# Designing a two-helix binder against a DUF5082 domain-containing protein

The target is a DUF5082 domain-containing protein from Bacillota.

Target sequence: MGRAEIQAEINEINQSISSLTTEIDKFVEIKKSLTSFPTTISYVLVSDENIKSGYNLAGKKYSEQTTSEQELLKNLKRDFNTKIDNVSEKVSKKIQELEEEKSDLAIRKFLLGIDLLATKE

Starting binder sequence: MAIEELRRIIRRLEREYRKAMRKARKLKRQLKALDDDDELIIELHMFVASMWPKIRRIYRKQMARLLRMLKEAEEEEQ

A model of the two together, with the target as the first chain:
Amino acid sequence: MGRAEIQAEINEINQSISSLTTEIDKFVEIKKSLTSFPTTISYVLVSDENIKSGYNLAGKKYSEQTTSEQELLKNLKRDFNTKIDNVSEKVSKKIQELEEEKSDLAIRKFLLGIDLLATKE
Amino acid sequence: MAIEELRRIIRRLEREYRKAMRKARKLKRQLKALDDDDELIIELHMFVASMWPKIRRIYRKQMARLLRMLKEAEEEEQ
């Protein structure tokens, strides 16, 4: 392989590493967004307790209708958190795969750099 | 008093809902910056789309109940 061909492959690897870095950064930001959702929605998902508190504050008896509603909200909160954890794990695995791919390219580039130094033509 | 505490509960519910909405819109924009053909990206779009209607329905139901309680409490104090 001549010097021009070695340099062309190095240039392609640099472009691939740049693209992977950008993609990794985007997935990292997505993971941050996913991990913040449970905190943000926790008050909305337990809003039945807010209504119970409002009845107590108004000196009124809380309705018995809420037992099955409370179970449904509790199950929805659990299901939502499970889904967030599942997709967040998949995003983490994607990031790991991209980091490994980037590392493999960095090794390939290093070896081509040695080849370039050894090549006169 | 009870009226003021009901108002505090209502305002907090609205604030937390608006925060959840802003985060959902931010995540949707972040997903649009990535390749639509990726199965993980498609799954993430579907997750956001399925989550929003459920949260909005809960919010609307709870807010309607709290607002009725506030109105009744205000009428009793006239």
């Amino acid at each position: 392989m001549g010097r021009a061909e070695i340099q062309a492959e190095i240039n392609e690897i640099n472009q691939s590493i740049s693209s992977l870095t950008t993609e990794i950064d985007k997935f990292v930001e997505i993971k941050k967004s996913l991990t913040s959702f449970p905190t943000t929605i926790s008050y909305v998902l337990v809003s039945d307790e807010n209504i119970k508190s409002g009845y107590n504050l108004a000196g009124k008896k809380y309705s018995e209708q809420t037992t099955s509603e409370q179970e449904l909200l509790k199950n929805l909160k659990r299901d939502f958190n499970t889904k967030i954890d599942n997709v967040s794990e998949k995003v983490s695995k994607k990031i790991q795969e991209l980091e490994e791919e980037k590392s493999d390219l960095a090794i390939r580039k290093f070896l081509l750099g040695i080849d370039l130094l050894a090549t006169k033509e | 008093m009870a009226i003021e505490e009901l108002r505090r509960i209502i305002r907090r519910l609205e604030r937390e809902y608006r925060k959840a909405m802003r985060k959902a819109r931010k995540l949707k924009r972040q997903l649009k910056a990535l390749d639509d053909d990726d199965e993980l990206i498609i799954e993430l779009h579907m997750f956001v789309a399925s989550m929003w209607p459920k949260i909005r329905r809960i919010y609307r139901k709870q807010m309607a109940r709290l607002l009725r309680m506030l109105k009744e409490a205000e009428e009793e104090e006239q």

Every structure here is a computed model, and each gain or loss in binding is a prediction, not a measurement.

## L27->M/I55->M/Y59->R/K61->L

The first mutant changes four binder residues. On helix 1, L27 packs against target I30 and F37. On helix 2, I55 sits on target I41, Y59 only grazes V44, and K61 forms a salt bridge with E69.

Together the replacements are predicted to weaken binding, so the template stays as it was. M27 moves to target S33 and L34, M55 reaches F37 and F80, and R59 finds no lasting partner. L61 rests on target L72 but cannot pair with E69; that lost charge pairing may contribute, though four changes share the result.

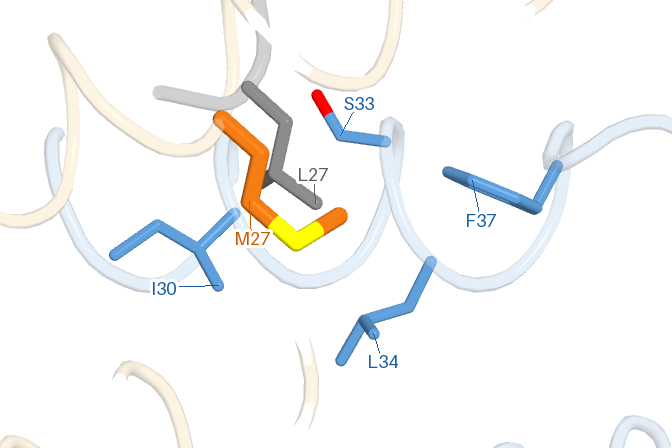
Close-up of L27->M with target residues I30, S33, L34 and F37; the old side chain is gray, the new one orange and the target blue. Only one of the repeated predictions is pictured each time, with dashes for its possible hydrogen bonds; the description keeps to bonds found in a majority of the models.

## R12->F/L31->I/I55->M

R12 and L31, both on helix 1, lie against target Y43 and I30 respectively. I55, on helix 2, covers target I41.

This mutant is predicted to bind about as well as the template, which is kept. F12 still packs on target Y43, I31 makes only light contact with I30, and M55 holds I41 while adding F80. Methionine's longer, flexible side chain probably explains the extra reach, but other contacts near the end of helix 1 are lost, which may cancel the benefit.

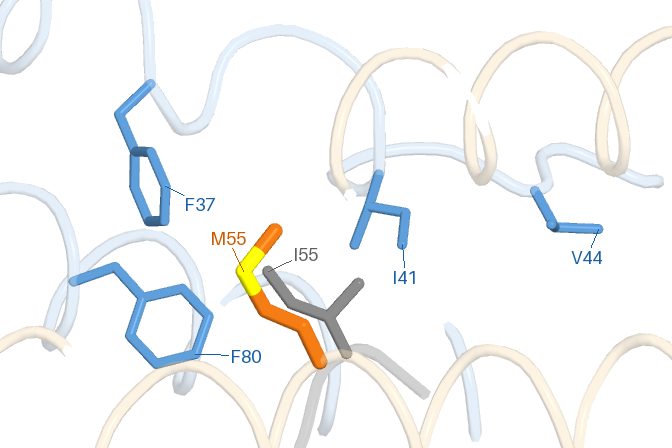
Close-up of I55->M with target residues F37, I41, V44 and F80.

## E5->S/I9->A/L34->E/E76->A

On helix 1, E5 packs on target L57 and I9 on N50. L34, in the loop between the helices, covers target K26 and F27. E76, near the end of helix 2, has a salt bridge with K60.

No clear change in binding is predicted, and the template stands. S5 and A9 merely brush the target, and A76 touches nothing lasting. E34 keeps target K26 and exchanges F27 for I30. Its negative charge suits a lysine neighbor, which may help offset the losses.

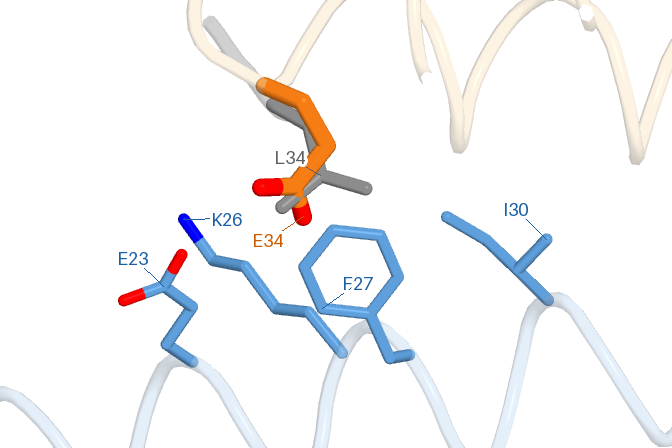
Close-up of L34->E with target residues E23, K26, F27 and I30.

## D37->K/F47->L/I55->M/I58->Q

D37, in the loop, has no steady contact. The other three sites are on helix 2: F47 packs against target L34, F80, K83 and I84; I55 against I41; and I58 against L73 and L76.

The combination is predicted to strengthen binding. All four replacements carry forward into the new template. L47 settles on target K83, I84 and V87, Q58 keeps L73, and K37 remains without a partner. M55 now reaches target F37, T39, I41 and F80. The binder also shifts, and its E16 gains hydrogen bonds to target S42. M55's flexible reach is a plausible contributor, but the same replacement brought no gain in the two earlier combinations.

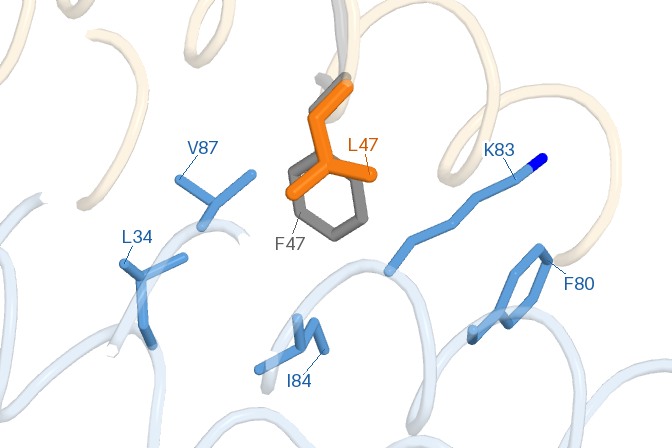
Close-up of F47->L with target residues L34, F80, K83, I84 and V87.

## R65->Y/M69->E/E76->K

All three sites lie on the second half of helix 2. The R65 side chain hydrogen-bonds to the backbone of target V44, M69 packs on V46 and Y55, and E76 is free of steady contacts.

Binding is predicted to weaken sharply, and the template is unchanged. Y65 turns to target Y62, E69 only skims Y55, and K76 still has no partner. The E16 hydrogen bonds to target S42 disappear too. Putting a charge where M69 met nonpolar side chains is a likely cost, alongside the lost R65 bond.

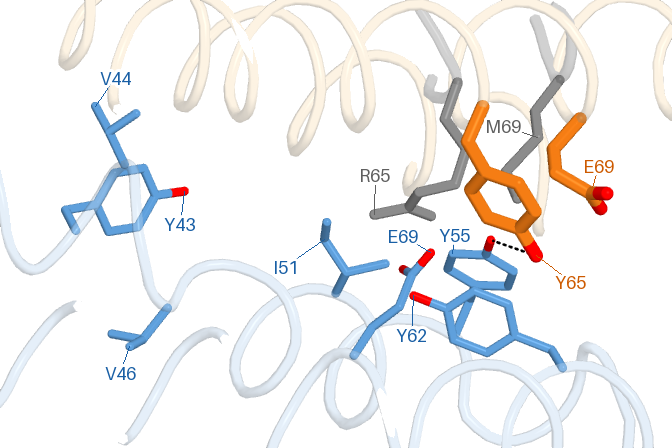
Close-up of R65->Y and M69->E with target residues Y43, V44, V46, I51, Y55, Y62 and E69.

## A33->R/Y59->F/Q62->N/E76->Q

A33, at the end of helix 1, packs on target K26 and bonds to it through its own backbone. On helix 2, Y59 packs on target I41, while the Q62 side chain hydrogen-bonds to the backbone of S42 and V44 and lies against Y43. E76 has no steady contact.

A large loss of binding is predicted, leaving the template in place. R33 keeps the backbone bond but brings a positive charge close to target K26. F59 loses its steady contact, and Q76 gains none. N62 only touches the edges of target E69 and L73; its shorter side chain may be unable to keep glutamine's hydrogen bonds.

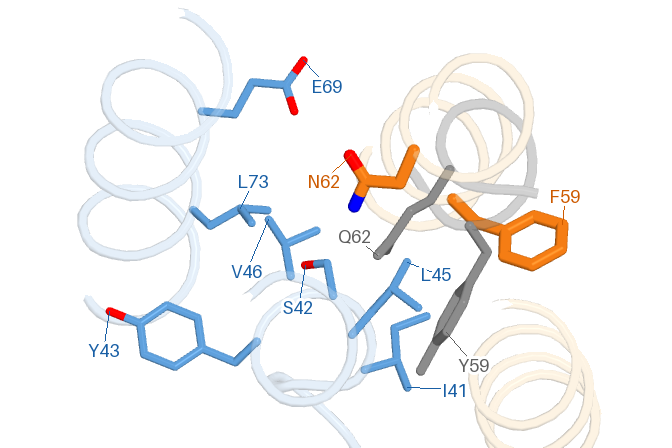
Close-up of Q62->N and Y59->F with target residues I41, S42, Y43, L45, V46, E69 and L73.

## L34->Y/L47->S/Q62->M/R65->L

Loop residue L34 packs on target K26, F27 and I30. On helix 2, L47 covers K83, I84 and V87, and both Q62 and R65 hydrogen-bond to the target backbone around S42 and V44.

This mutant is predicted to bind far less well, so none of its changes is kept. Y34 retains only target K26, and S47 barely meets V87. M62 skirts target E69 and L73, while L65 packs on T66. Neither nonpolar side chain can replace the lost hydrogen bonds, a likely part of the penalty.

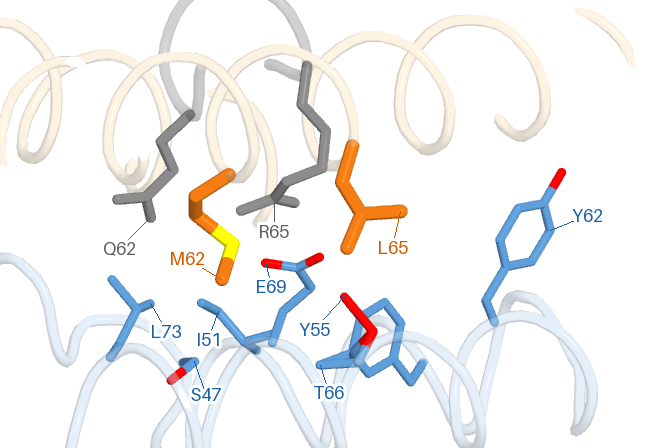
Close-up of Q62->M and R65->L with target residues S47, I51, Y55, Y62, T66, E69 and L73.

## I9->A/A20->V/S50->L

On helix 1, I9 packs on target V44, and A20 lies at the edge of P38. S50, on helix 2, makes no steady contact.

A plain gain is predicted: the mutant should bind more strongly than the template and replaces it, with all three changes carried forward. A9 keeps target V44 despite its smaller size. V20 now packs on target F37 and P38, and L50 lies along K83. Extra nonpolar surface at V20 probably suits F37 and P38, but the three effects are not separated.

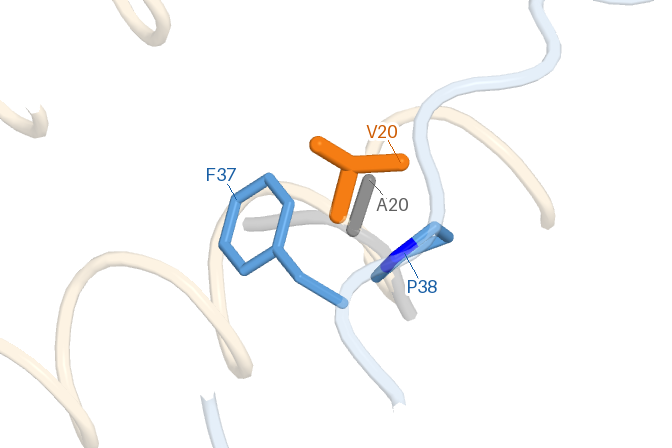
Close-up of A20->V with target residues F37 and P38.

## E5->Q/A24->F/L44->Y/K54->A

On helix 1, E5 hydrogen-bonds to target S47 and A24 packs on F37. On helix 2, L44 fits against L34 and V87, and K54 lies on F80.

The set is predicted to weaken binding; the template holds. Q5 exchanges S47 for target N50, while F24 and A54 keep F37 and F80. Y44 gains target I30 but gives up V87. The larger aromatic rings at 24 and 44 may disturb close packing, since V20 also loses its hold on target F37.

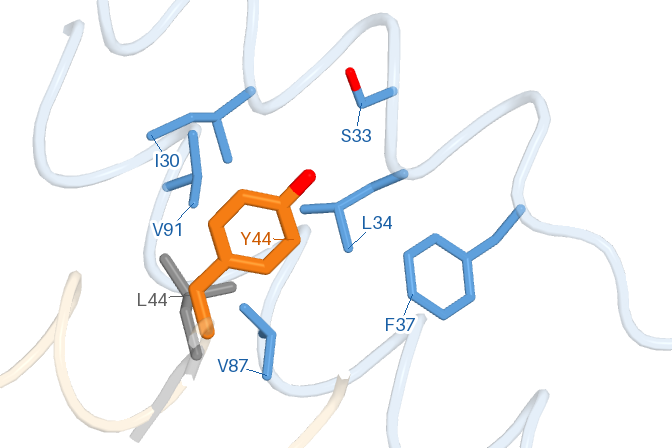
Close-up of L44->Y with target residues I30, S33, L34, F37, V87 and V91.

## M1->S/L34->F/L47->F/R65->E

M1 is free of the target. Loop residue L34 packs on target K26 and F27. On helix 2, L47 covers K83, I84 and V87, while R65 bonds to the backbone of V44 and forms a salt bridge with E69.

Predicted binding falls steeply, and the template remains. S1 is still free. F34 adds target I30, and F47 adds F37 but loses V87. E65 packs on target Y62 instead. Reversing the charge beside target E69 removes the salt bridge and is a probable cause, though not an isolated one.

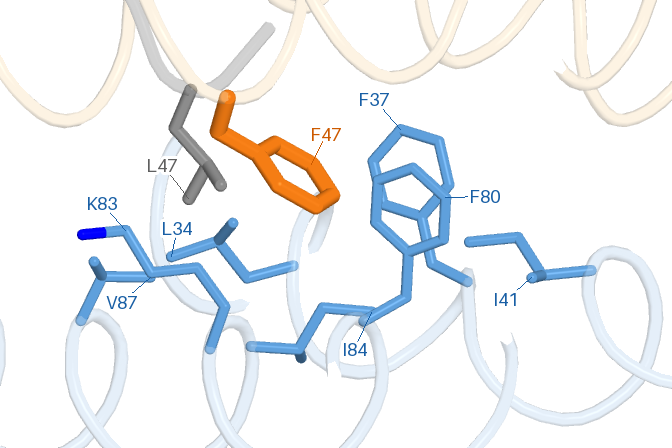
Close-up of L47->F with target residues L34, F37, I41, F80, K83, I84 and V87.

## L27->F/L34->Y/D38->Y/Q62->Y

L27, on helix 1, lightly touches target I30, S33 and L34. In the loop, L34 packs on K26 and F27, and D38 has a salt bridge with K94. On helix 2, Q62 bonds to the backbone of S42 and V44 and packs on Y43.

The four aromatics are predicted to weaken binding by a wide margin, so the template is retained. F27 packs more firmly, reaching target F37. Y34 exchanges F27 for I30, and Y38 hydrogen-bonds to E23 but abandons K94. Y62 packs on target L45, E69 and L73 without glutamine's hydrogen bonds. Added aromatic contact apparently does not repay those polar losses.

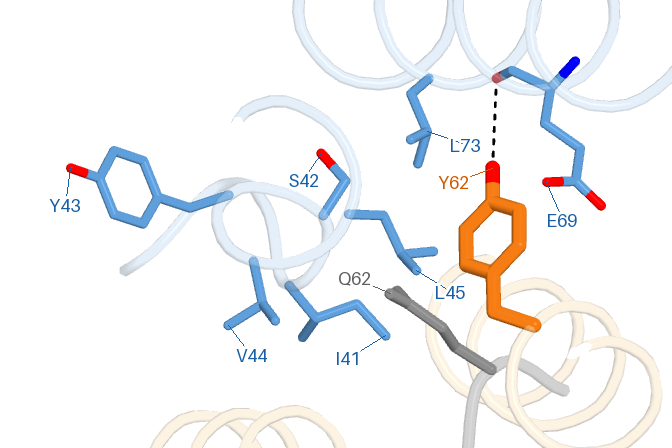
Close-up of Q62->Y with target residues I41, S42, Y43, V44, L45, E69 and L73.

## K26->Y/Q30->V/K54->F/Y59->F

Binder K26 brushes target S33 from helix 1. One turn along, Q30 packs on target I30 and hydrogen-bonds to S33. On helix 2, K54 lies on F80 and Y59 on I41.

A severe drop in binding is predicted, and nothing is carried forward. Y26 makes a hydrogen bond to target E29, and F54 spreads over L45, L76 and F80. F59 retains only a faint touch on V44. V30 still packs on target I30, but valine's side chain cannot form the bond to S33, one likely loss among several as the binder shifts.

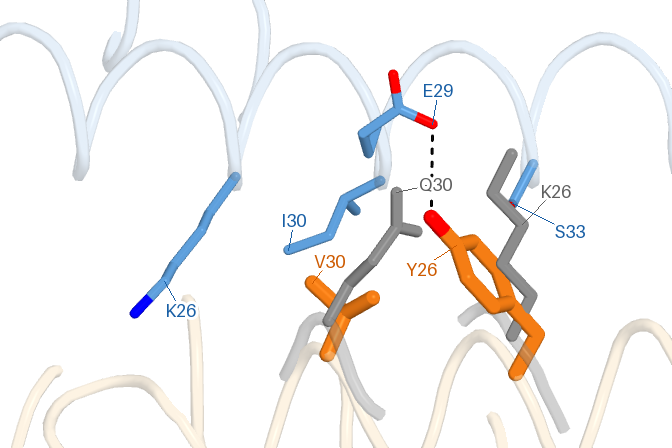
Close-up of Q30->V and K26->Y with target residues K26, E29, I30 and S33.

## L6->I/L31->T/M51->Y/Y59->F

On helix 1, L6 packs on target V46 and L31 on I30. On helix 2, M51 fits among F37, F80 and I84, and Y59 covers I41.

Binding is predicted to weaken, though not drastically, and the template stays. I6 keeps target V46, while T31 and F59 barely hold I30 and I41. Y51 gains P38 and T39 and hydrogen-bonds to the backbone of P38, yet loses I84. Threonine is smaller and more polar than leucine, which may explain the weaker contact at target I30.

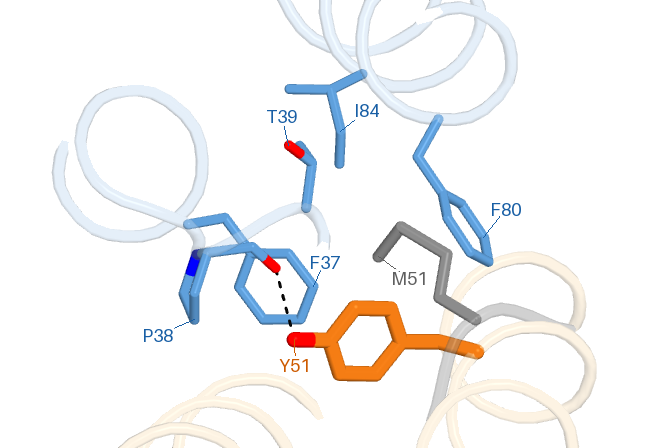
Close-up of M51->Y with target residues F37, P38, T39, F80 and I84.

## K26->R/M55->N/Y59->I

Binder K26 skims target S33 from helix 1. On helix 2, M55 packs on T39, I41 and F80, and Y59 also lies on I41.

The predicted loss is large, and the template is untouched. The model cannot place this mutant reliably, so there are no new contacts to interpret. A polar asparagine in place of M55 seems poorly suited to target I41 and F80, but that remains a guess from chemistry.

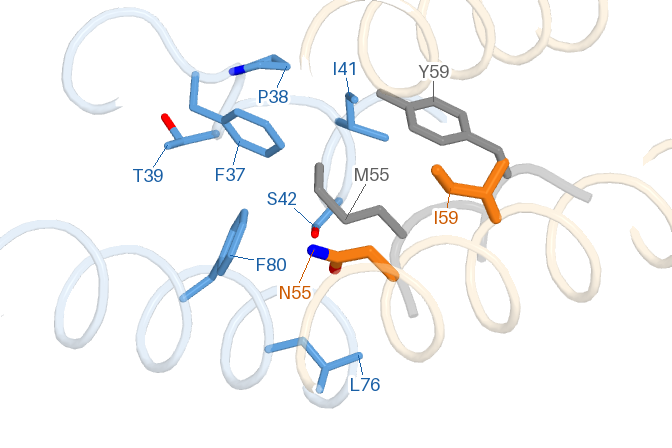
Close-up of M55->N and Y59->I with target residues F37, P38, T39, I41, S42, L76 and F80.

## I41->E/M51->F/Q58->I/Q62->W

All four sites are on helix 2. Binder I41 packs on target F27; M51 on F37, F80 and I84; and Q58 on I41, L72 and L73. Q62 holds the backbone of S42 and V44 and packs on Y43.

Much weaker binding is predicted, so the template continues. E41 loses its steady contact; a charge is a poor match for target F27. F51 meets L76 and F80, and I58 keeps only L73. W62 packs on target Y43, L45, T66 and E69, but the hydrogen bonds are gone. The separate costs cannot be divided.

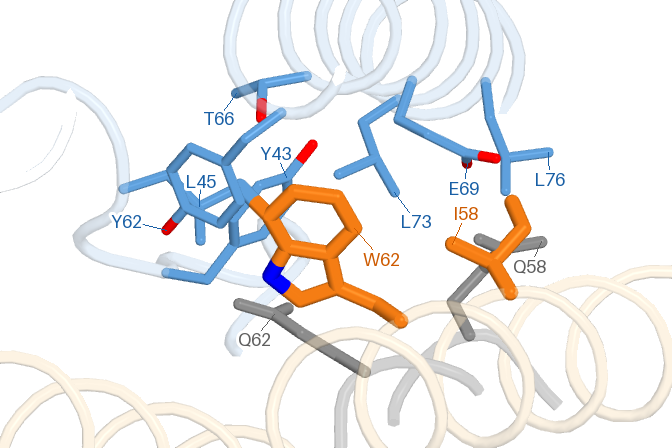
Close-up of Q62->W and Q58->I with target residues Y43, L45, Y62, T66, E69, L73 and L76.

## L40->V/M51->E/Q58->M

These helix 2 residues span much of the interface. L40 packs on target K90, V91 and K94; M51 on F37, F80 and I84; and Q58 on I41, L72 and L73.

Here too a large loss is predicted, and the template survives. V40 no longer reaches target K94, while M58 exchanges I41 for L76. E51 forms a salt bridge with K83 and keeps F80, but loses F37 and I84. Placing a charge among these nonpolar neighbors may cost more than the salt bridge returns.

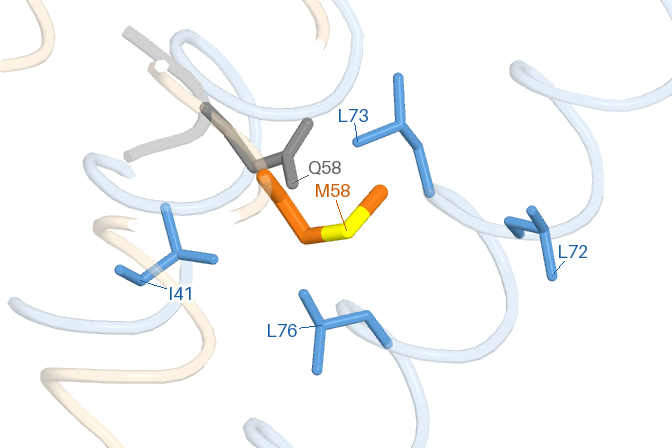
Close-up of Q58->M with target residues I41, L72, L73 and L76.

## A2->L/E5->S/L47->F

At the start of helix 1, A2 is free and E5 hydrogen-bonds to target S47. L47, on helix 2, covers K83, I84 and V87.

Predicted binding is essentially level with the template, which is kept. L2 packs on target I51, and S5 hydrogen-bonds to D48 and N50. F47 gains L34 but loses V87. Nearby, L50 loses target K83 and M51 loses I84, so gains and losses may simply balance.

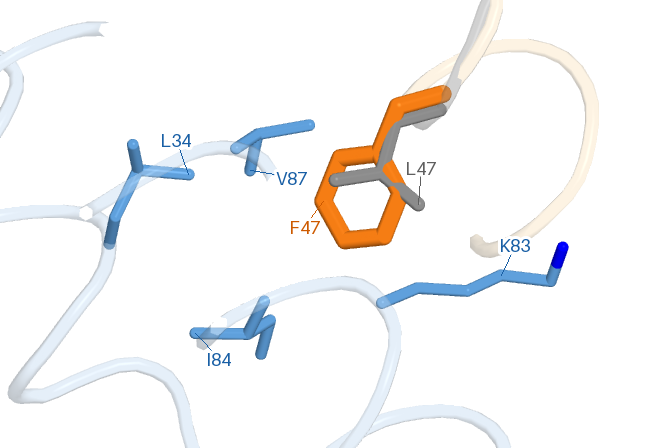
Close-up of L47->F with target residues L34, K83, I84 and V87.

## Y17->E/L31->I/M46->A

Y17, on helix 1, and M46, on helix 2, have no steady contact. L31, on helix 1, packs on target I30.

This mutant is predicted to match the template closely, and no change is adopted. E17 and A46 remain without partners, and I31 touches target I30 only lightly. Isoleucine is similar to leucine in size and polarity, which fits the small effect.

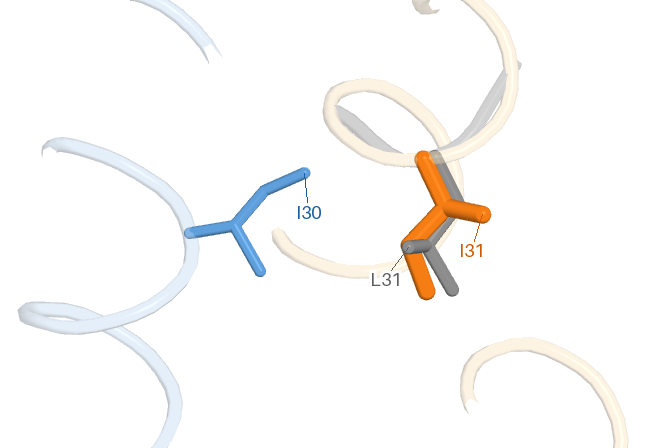
Close-up of L31->I with target residue I30.

## A24->V/L31->I/L40->M/M55->V

On helix 1, A24 packs on target F37 and L31 on I30. On helix 2, L40 covers K90, V91 and K94, and M55 reaches T39, I41 and F80.

Weaker binding is predicted, and the template stands. V24 and I31 make only slight contact. M40 gains target F27 but loses K94, and V55 keeps F80 alone. Valine's shorter side chain probably cannot span the surface M55 covers, though the binder also shifts and E16 loses target S42.

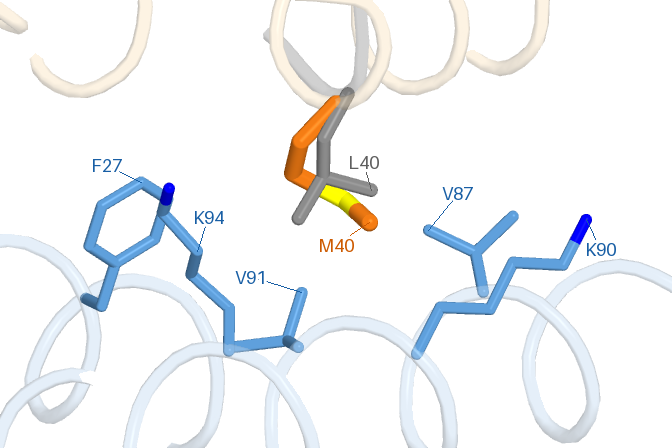
Close-up of L40->M with target residues F27, V87, K90, V91 and K94.

## The best design

The best design is the template reached with I9->A/A20->V/S50->L, added to D37->K/F47->L/I55->M/I58->Q. It is predicted to bind far more strongly than the starting binder.

Final binder sequence: MAIEELRRAIRRLEREYRKVMRKARKLKRQLKALDDKDELIIELHMLVALMWPKMRRQYRKQMARLLRMLKEAEEEEQ

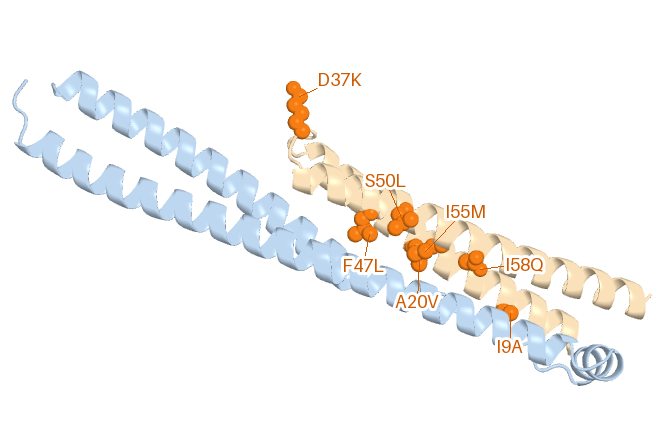
The whole final complex, with the target pale blue, the binder pale orange and the side chains that differ from the start shown as orange spheres.

## What this target wants from a binder

The predictions favor a nonpolar core on helix 2. L44, L47, M51 and M55 meet target L34, F37, F80, I84 and V87, with V20 and A24 adding contact from helix 1. Flexible, medium-sized side chains look suitable: every replacement tried at M51, and both shorter ones at M55, came in weaker mutants. Position 47 is less clear, since phenylalanine appeared in one level mutant and one much weaker one.

Beside this core, the target's S42 to V44 stretch favors polar partners. Q62 and R65 hold its backbone, and E16 bonds to S42. Every replacement at 62 or 65 came in a much weaker mutant, whether polar, nonpolar, aromatic or charged, though always with other changes. The E16 bonds were also missing from every much weaker mutant that could be modelled reliably.

Charge works where it has an opposite partner: D38 with target K94, E43 with K90 and R65 with E69. E43 was never varied, so its value is only inferred.

Some edges seem forgiving. E5->S and L31->I each appeared in level mutants, and L34->E did so in the starting design, whereas aromatic replacements at 34 came only with large losses.

The predictions advise against charges among the nonpolar contacts, against trading the Q62 or R65 hydrogen bonds for bulk, and against assuming that a new contact makes up for an old one. Most changes were tested together, so these are leads to test singly, not settled rules.